# Side-chain substitutions in a minibinder for Arabidopsis 2-ODD-C23.2

The target was homoarginine-6-hydroxylase 2-ODD-C23.2, an enzyme from Arabidopsis thaliana. The site was a largely hydrophobic patch of loops and strands, with acidic residues along its edge.

Target sequence: MVIYHRKVVFTYVRAKRFYHFLNIEMVTDFKSLLPVIDISPLLAKCDDFDMAEDAGVVEVVGKLDRACRDVGFFYVIGHGISDDLINKVKEMTHQFFELPYEEKLKIKITPTAGYRGYQRIGVNFTSGKQDMHEAIDCYREFKQGKHGDIGKVLEGPNQWPGNPQEYKDLMEKYIKLCTDLSRNILRGISLALGGSPYEFEGKMLRDPFWVMRIIGYPGVNQENVIGCGAHTDYGLLTLINQDDDKTALQVKNVDGDWIPAIPIPGSFICNIGDMLTILSNGVYQSTLHKVINNSPKYRVCVAFFYETNFEAEVEPLDIFKEKHPRKETSQVAKRVVYGQHLINKVLTTFANLVENS

Starting 85-residue minibinder: SEKVEVEIESDDPYKLEWAVIYIKKMAERYGAEVKVKKKDGKVEVTVKGLSPEVAEKIAENVKENAKLEMMKVKIEIDGKEYPLS

The two are predicted to dock like this:
Amino acid sequence: MVIYHRKVVFTYVRAKRFYHFLNIEMVTDFKSLLPVIDISPLLAKCDDFDMAEDAGVVEVVGKLDRACRDVGFFYVIGHGISDDLINKVKEMTHQFFELPYEEKLKIKITPTAGYRGYQRIGVNFTSGKQDMHEAIDCYREFKQGKHGDIGKVLEGPNQWPGNPQEYKDLMEKYIKLCTDLSRNILRGISLALGGSPYEFEGKMLRDPFWVMRIIGYPGVNQENVIGCGAHTDYGLLTLINQDDDKTALQVKNVDGDWIPAIPIPGSFICNIGDMLTILSNGVYQSTLHKVINNSPKYRVCVAFFYETNFEAEVEPLDIFKEKHPRKETSQVAKRVVYGQHLINKVLTTFANLVENS
Amino acid sequence: SEKVEVEIESDDPYKLEWAVIYIKKMAERYGAEVKVKKKDGKVEVTVKGLSPEVAEKIAENVKENAKLEMMKVKIEIDGKEYPLS
């Protein structure tokens, strides 16, 4: 009996009640460890018309469903992105952040740069508390006028470091790979919710926006320094590529306990965001997480956020409302205009950055 | 070259599998060979082909992660017990 095969589980549960107590589900307790999901069977079939019937895909889909219903965080292995590329992204980011402050300021965030660029240590706040990190903010580039007045503030190119010289080319290659990977994971998540593979590639979702935060956490001589305060992610899916020699990311489990997200070399840490919560009709809940730094060593984290279309008015998808109806007394997720929320956050963040400069 | 031997004991099969995956990924980074022996409630993982510096790094990372997840471990480098204090 295989718990990850939802069809089989439903059949056994109805016919043989005592099988509920059989301990054949390999992942029954995410209280202290995040799930690890080898998605290679999903990737091997993700473009096939019959992918939903493939036994390997069914197994991965079951693991995704379990992780997303519970802790909302998981490691991704078997993703096909080379270790060399993953490590080079972090290595070049280390090289940039090691530059003199004046060199980093050459790409500082400004309104005329479309709110893209470098932010110095100590100017970011989460829930009123200072975040001890520096960062480069990058957003999907788009043609002037594409997103109307709302999108105007983000027009223009990203400000990529010129040192290391290859940084832009490396990061643009990495972004494309993360975009493709996120889309394929979302095909598995769509199946896990009971939809077709392509529910997250519909009219308002098939031209996704993305955000990248390239984050450096300075080394600390004291314990429990807040590198990034507790928050949920706004979009659909986040891929985290972080230094793996010290644990700093913490994730809040369903029991309300903070558990460490111990880095696994060569993996991505993947989590769901607020827009996916809305689109899934609340079946999958975005998860609070934070970064607590206890290391004297400088630590890099490159976060890729896969979002909706910029203009998307986000509401529960009809198929998931049908498959997962809400209780009448449950709070209904509000319709949200993604681009408007993003712009409001960008402007508020910049205003706070100027105030604390 | 040196080897690291890790014995992990838990009544939670998922913790055992997680630990195997973690050690395999650590070993792959350094091109090391990994052998896994599974018994009921226990896993023995052997990592071979390590420099002394990498062997200690792996042992220390396994030690620290076992404390975080409250797993019972026994670690040896070249047959010598690695302190868990």

The binder's first helix lay across target Leu33, Val36, Tyr75, Ile264 and Pro265, while its second met target Ile262. All structures and changes in binding were computed, with nothing measured experimentally. Each variant was compared with its parent, the best design up to that point.

## 1. Glu64→Tyr

Glu64, on the binder's second helix, had no consistent target contact. Replacing it with tyrosine gave a predicted loss, and the parent stayed. The ring reached target Ile262, but binder Tyr14 lost its contact with target Leu33 and its hydrogen bond to the Leu34 backbone, which may have outweighed the addition.

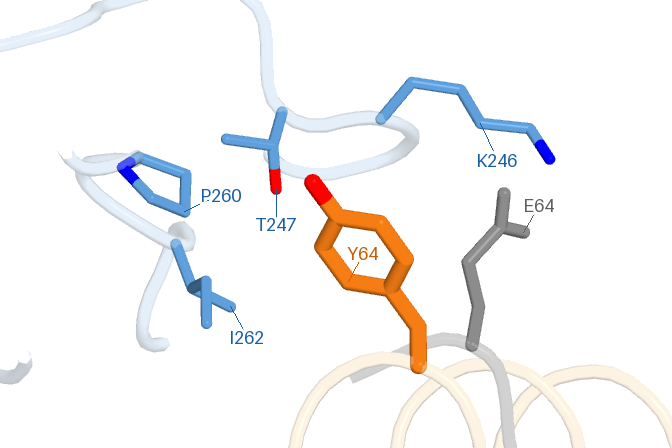
Glu64→Tyr, with the old side chain in gray, the new one in orange and target residues, including Pro260 and Ile262, in blue. In every panel, a dashed line is a polar contact in that particular model; the text counts only contacts that most of the models share.

## 2. Glu69→Leu and Met70→Gly

Glu69, on the second helix, lay against target Ser32, Leu33 and Ile262, while Met70 in the adjoining loop had no steady partner. The pair of substitutions produced a large predicted gain and became the parent.

Leu69 touched target Leu33 and Ile262, Gly70 stayed off the target, and binder Arg29 gained a salt bridge to target Asp83. Leucine probably suited these greasy neighbors better than a carboxylate, which is costly to remove from water, but neither substitution was tested alone.

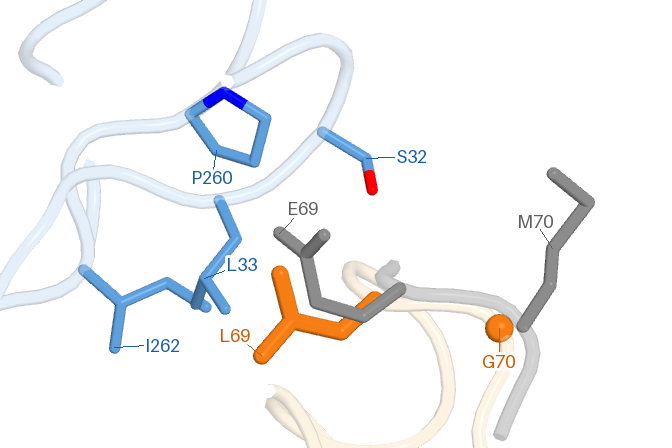
Glu69→Leu and Met70→Gly, with target Ser32, Leu33, Pro260 and Ile262.

## 3. Lys15→Ile

Lys15, on the first helix, rested against target Leu33. With isoleucine there, predicted affinity was essentially unchanged, so lysine remained. Isoleucine kept that contact and added target Val27 and Thr28, while binder Tyr22 left target Ile264 and Pro265, possibly an even trade.

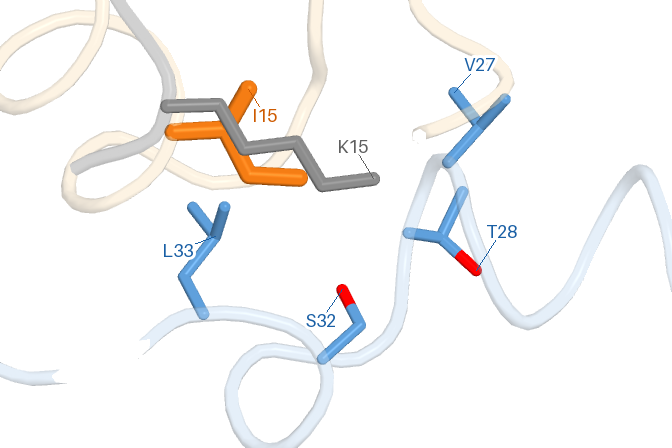
Lys15→Ile, with target Val27, Thr28 and Leu33.

## 4. Lys15→Trp

The same lysine beside target Leu33 was next changed to tryptophan. The modelled interaction was about as strong as before, and the parent stood. Tryptophan touched Leu33 and hydrogen-bonded to the backbone of target Asp29, so there appeared to be room for bulk but little reward for it.

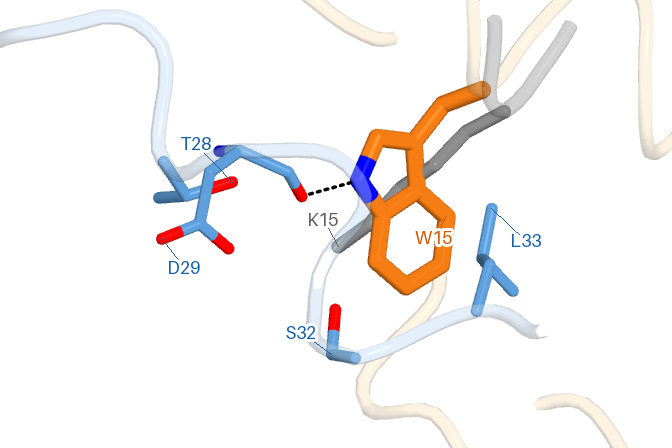
Lys15→Trp, with target Asp29 and Leu33.

## 5. Lys15→Val

Valine then took the place of Lys15 against target Leu33. This substitution was expected to enhance affinity slightly and was carried forward. Val15 kept the contact, and binder Met71 also reached Leu33. A compact hydrophobic group may have fitted best, though the contacts did not clearly explain its edge over isoleucine.

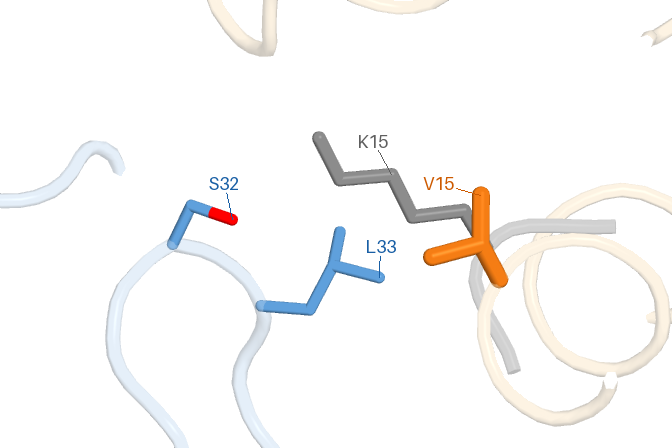
Lys15→Val, with target Ser32 and Leu33.

## 6. Met26→Tyr

Met26, on the first helix, touched target Pro265. Tyrosine was predicted to destabilize the complex slightly and was dropped. It met the same proline, while binder Trp18 lost contact with target Val36. The rigid ring may have been harder to accommodate than flexible methionine.

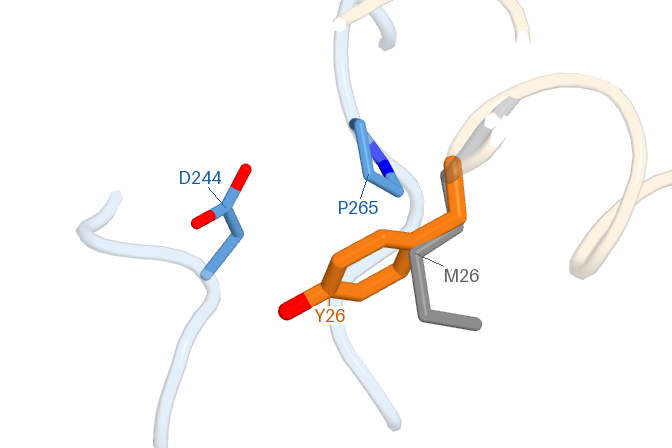
Met26→Tyr, with target Asp244 and Pro265.

## 7. Leu68→Glu

Leu68, on the second helix, leaned on target Ile262. Predicted affinity decreased with glutamate, so leucine stayed. Glu68 touched target Pro260 instead, and the likely cost was exchanging a good hydrophobic contact for a charge beside a nonpolar surface.

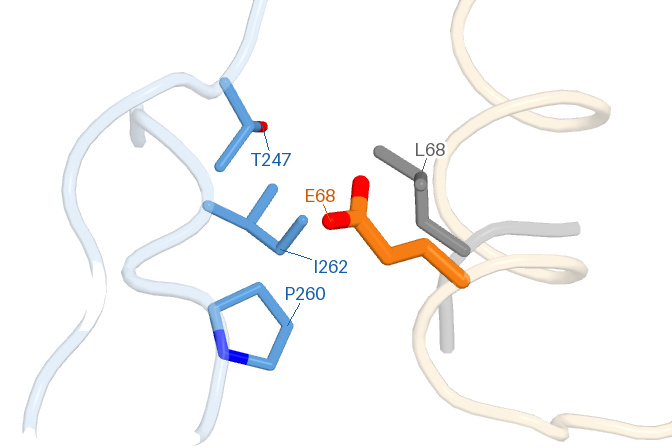
Leu68→Glu, with target Thr247, Pro260 and Ile262.

## 8. Asn61→Arg

Asn61, on the second helix, only grazed target Asp244 and Asp245. With arginine, the modelled interaction got stronger, and this variant became the parent.

Arg61 formed a salt bridge with Asp244 and lay against Asp245, suggesting that a long, positive side chain suited this acidic edge. The binder also shifted, returning its Tyr22 to target Ile264 and Pro265, so the bridge may have been only part of the reason.

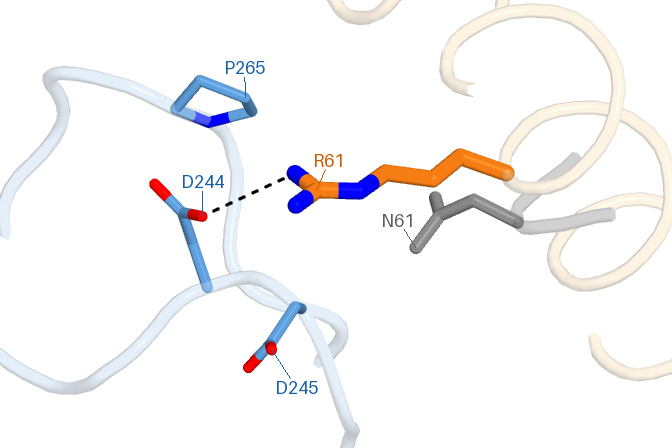
Asn61→Arg, with target Asp244, Asp245 and Pro265.

## 9. Asp11→Gln

Asp11, in a binder loop, sat near the like charge of target Asp29. Glutamine brought no clear predicted gain or loss and was not kept. It removed the charge and touched target Phe18, so any repulsion there was probably minor.

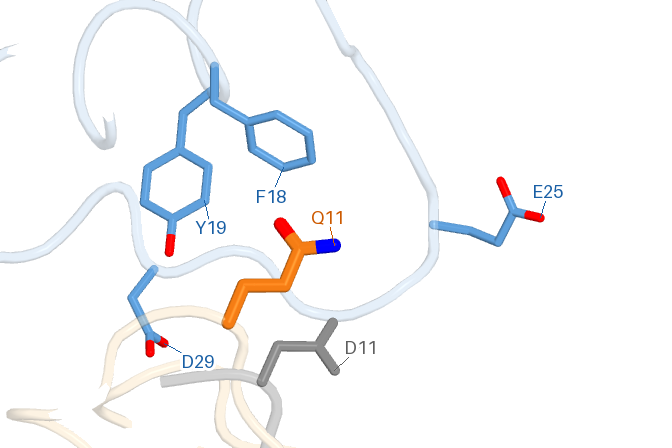
Asp11→Gln, with target Phe18 and Asp29.

## 10. Met71→Leu

In the current parent, loop residue Met71 made no lasting target contact. Leucine left predicted affinity about level, and methionine was retained. Leu71 also stayed clear of the target. Binder Arg61 lost its salt bridge to target Asp244 while other contacts formed, a reminder that one contact need not decide an outcome.

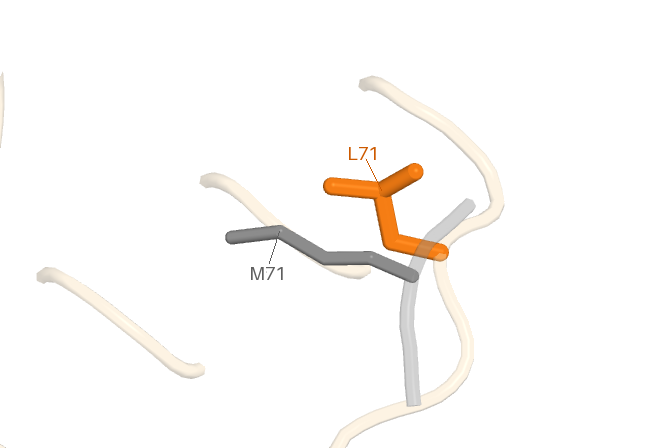
Met71→Leu, with no target residue close enough to be drawn.

## 11. Met71→Gly

Met71, still without a target partner, was next reduced to glycine. The modelled interaction got weaker, and the parent was unchanged. Glycine made no steady contact either, but the binder shifted and its Tyr22 lost target Ile264 and Pro265. Removing the side chain next to Gly70 may have left the loop too flexible.

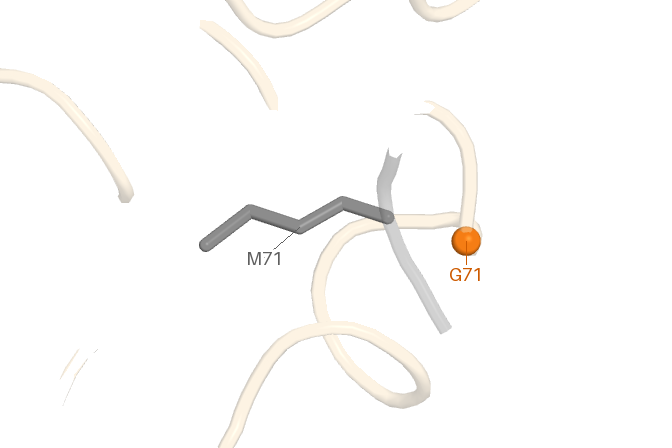
Met71→Gly, with no target residue near enough to show.

## 12. Leu69→Trp

Leu69 touched target Ile262 in the parent. Substituting tryptophan caused a large predicted loss, so leucine remained.

The ring spread over target Ser32, Leu33, Ile259, Pro260 and Ile262. The binder moved, however, breaking the salt bridges from its Arg29 to target Asp83 and from its Arg61 to target Asp244. Tryptophan was probably too large to fit without displacing the rest of the interface.

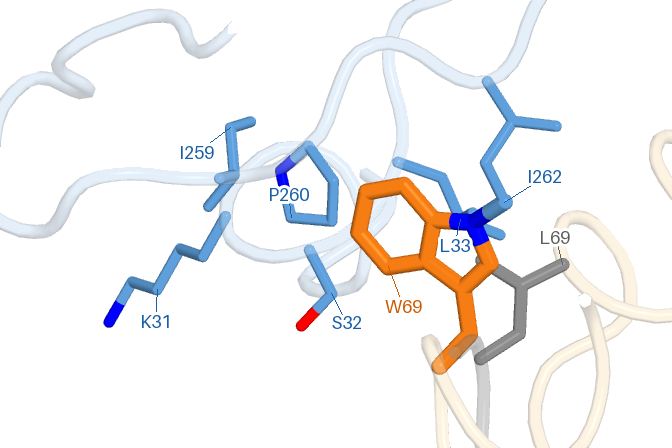
Leu69→Trp, with target Ser32, Leu33, Ile259, Pro260 and Ile262.

## 13. Met71→Phe

Phenylalanine was then placed at Met71, which had no regular contact with the target. Predicted affinity hardly moved, and the parent stayed. Phe71 found no target partner, although the binder shifted. Together with the leucine and glycine results, this suggested that a sizeable hydrophobic side chain here supported the binder's own loop.

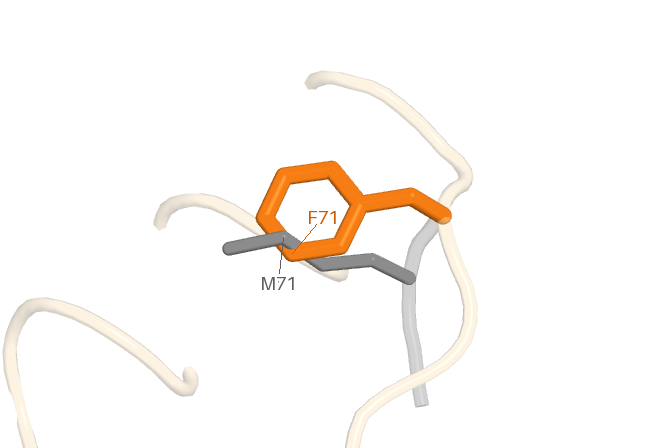
Met71→Phe, with no target residue within drawing range.

## 14. Asn65→Trp

Asn65, on the second helix, contacted target Ile262. Tryptophan was predicted to stabilize the complex slightly and was kept. Trp65 met the same isoleucine, and binder Leu68 gained contact with target Pro260. The broad ring plausibly covered this nonpolar surface better than a small amide.

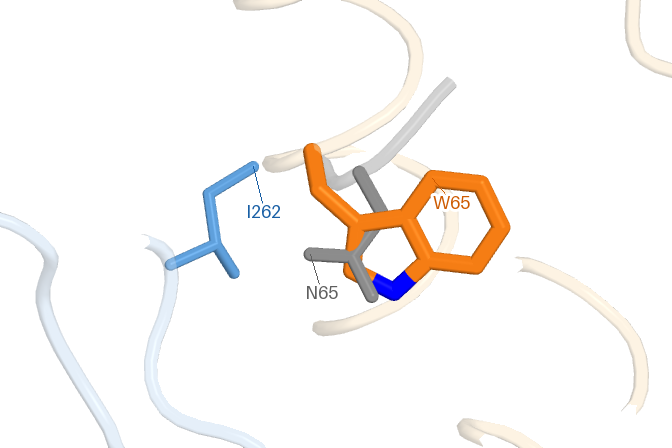
Asn65→Trp, with target Ile262.

## What this target wants from a binder

The best design was variant 14, which combined Lys15→Val, Asn61→Arg, Asn65→Trp, Glu69→Leu and Met70→Gly. It showed a large predicted gain over the start, with a confidently modelled interface.

Final sequence: SEKVEVEIESDDPYVLEWAVIYIKKMAERYGAEVKVKKKDGKVEVTVKGLSPEVAEKIAERVKEWAKLLGMKVKIEIDGKEYPLS

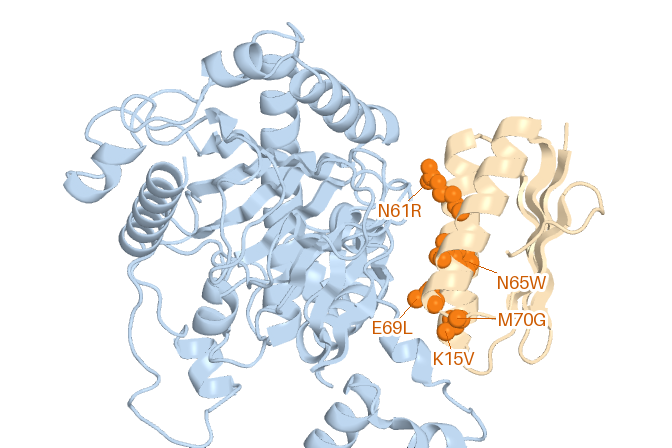
The final complex, with the target in pale blue, the binder in pale orange and side chains that differ from the start as orange spheres.

The predictions favored a hydrophobic face built from both helices. On the first, Tyr14 hydrogen-bonded to the target backbone at Leu34 and Val36, and Trp18 spanned target Leu33, Tyr75, Ile262 and Ile264. Binder Ile21 met target Val36, while binder Tyr22, Lys25 and Met26 gathered around target Pro265. Of these positions only 26 was varied, with methionine slightly preferred to tyrosine. Position 15 was tolerant, with a slight preference for valine.

On the second helix, the predictions favored nonpolar side chains around target Ile262: leucine at 68, leucine at 69 (introduced together with Gly70) and, by a small margin, tryptophan at 65. Arginine suited the acidic edge, where binder Arg61 paired with target Asp244, and the unvaried Arg29 with target Asp83 and Asp244.

The predictions argued against tyrosine at binder position 64, glutamate at 68, glycine at 71 and, most strongly, the bulk of tryptophan at 69.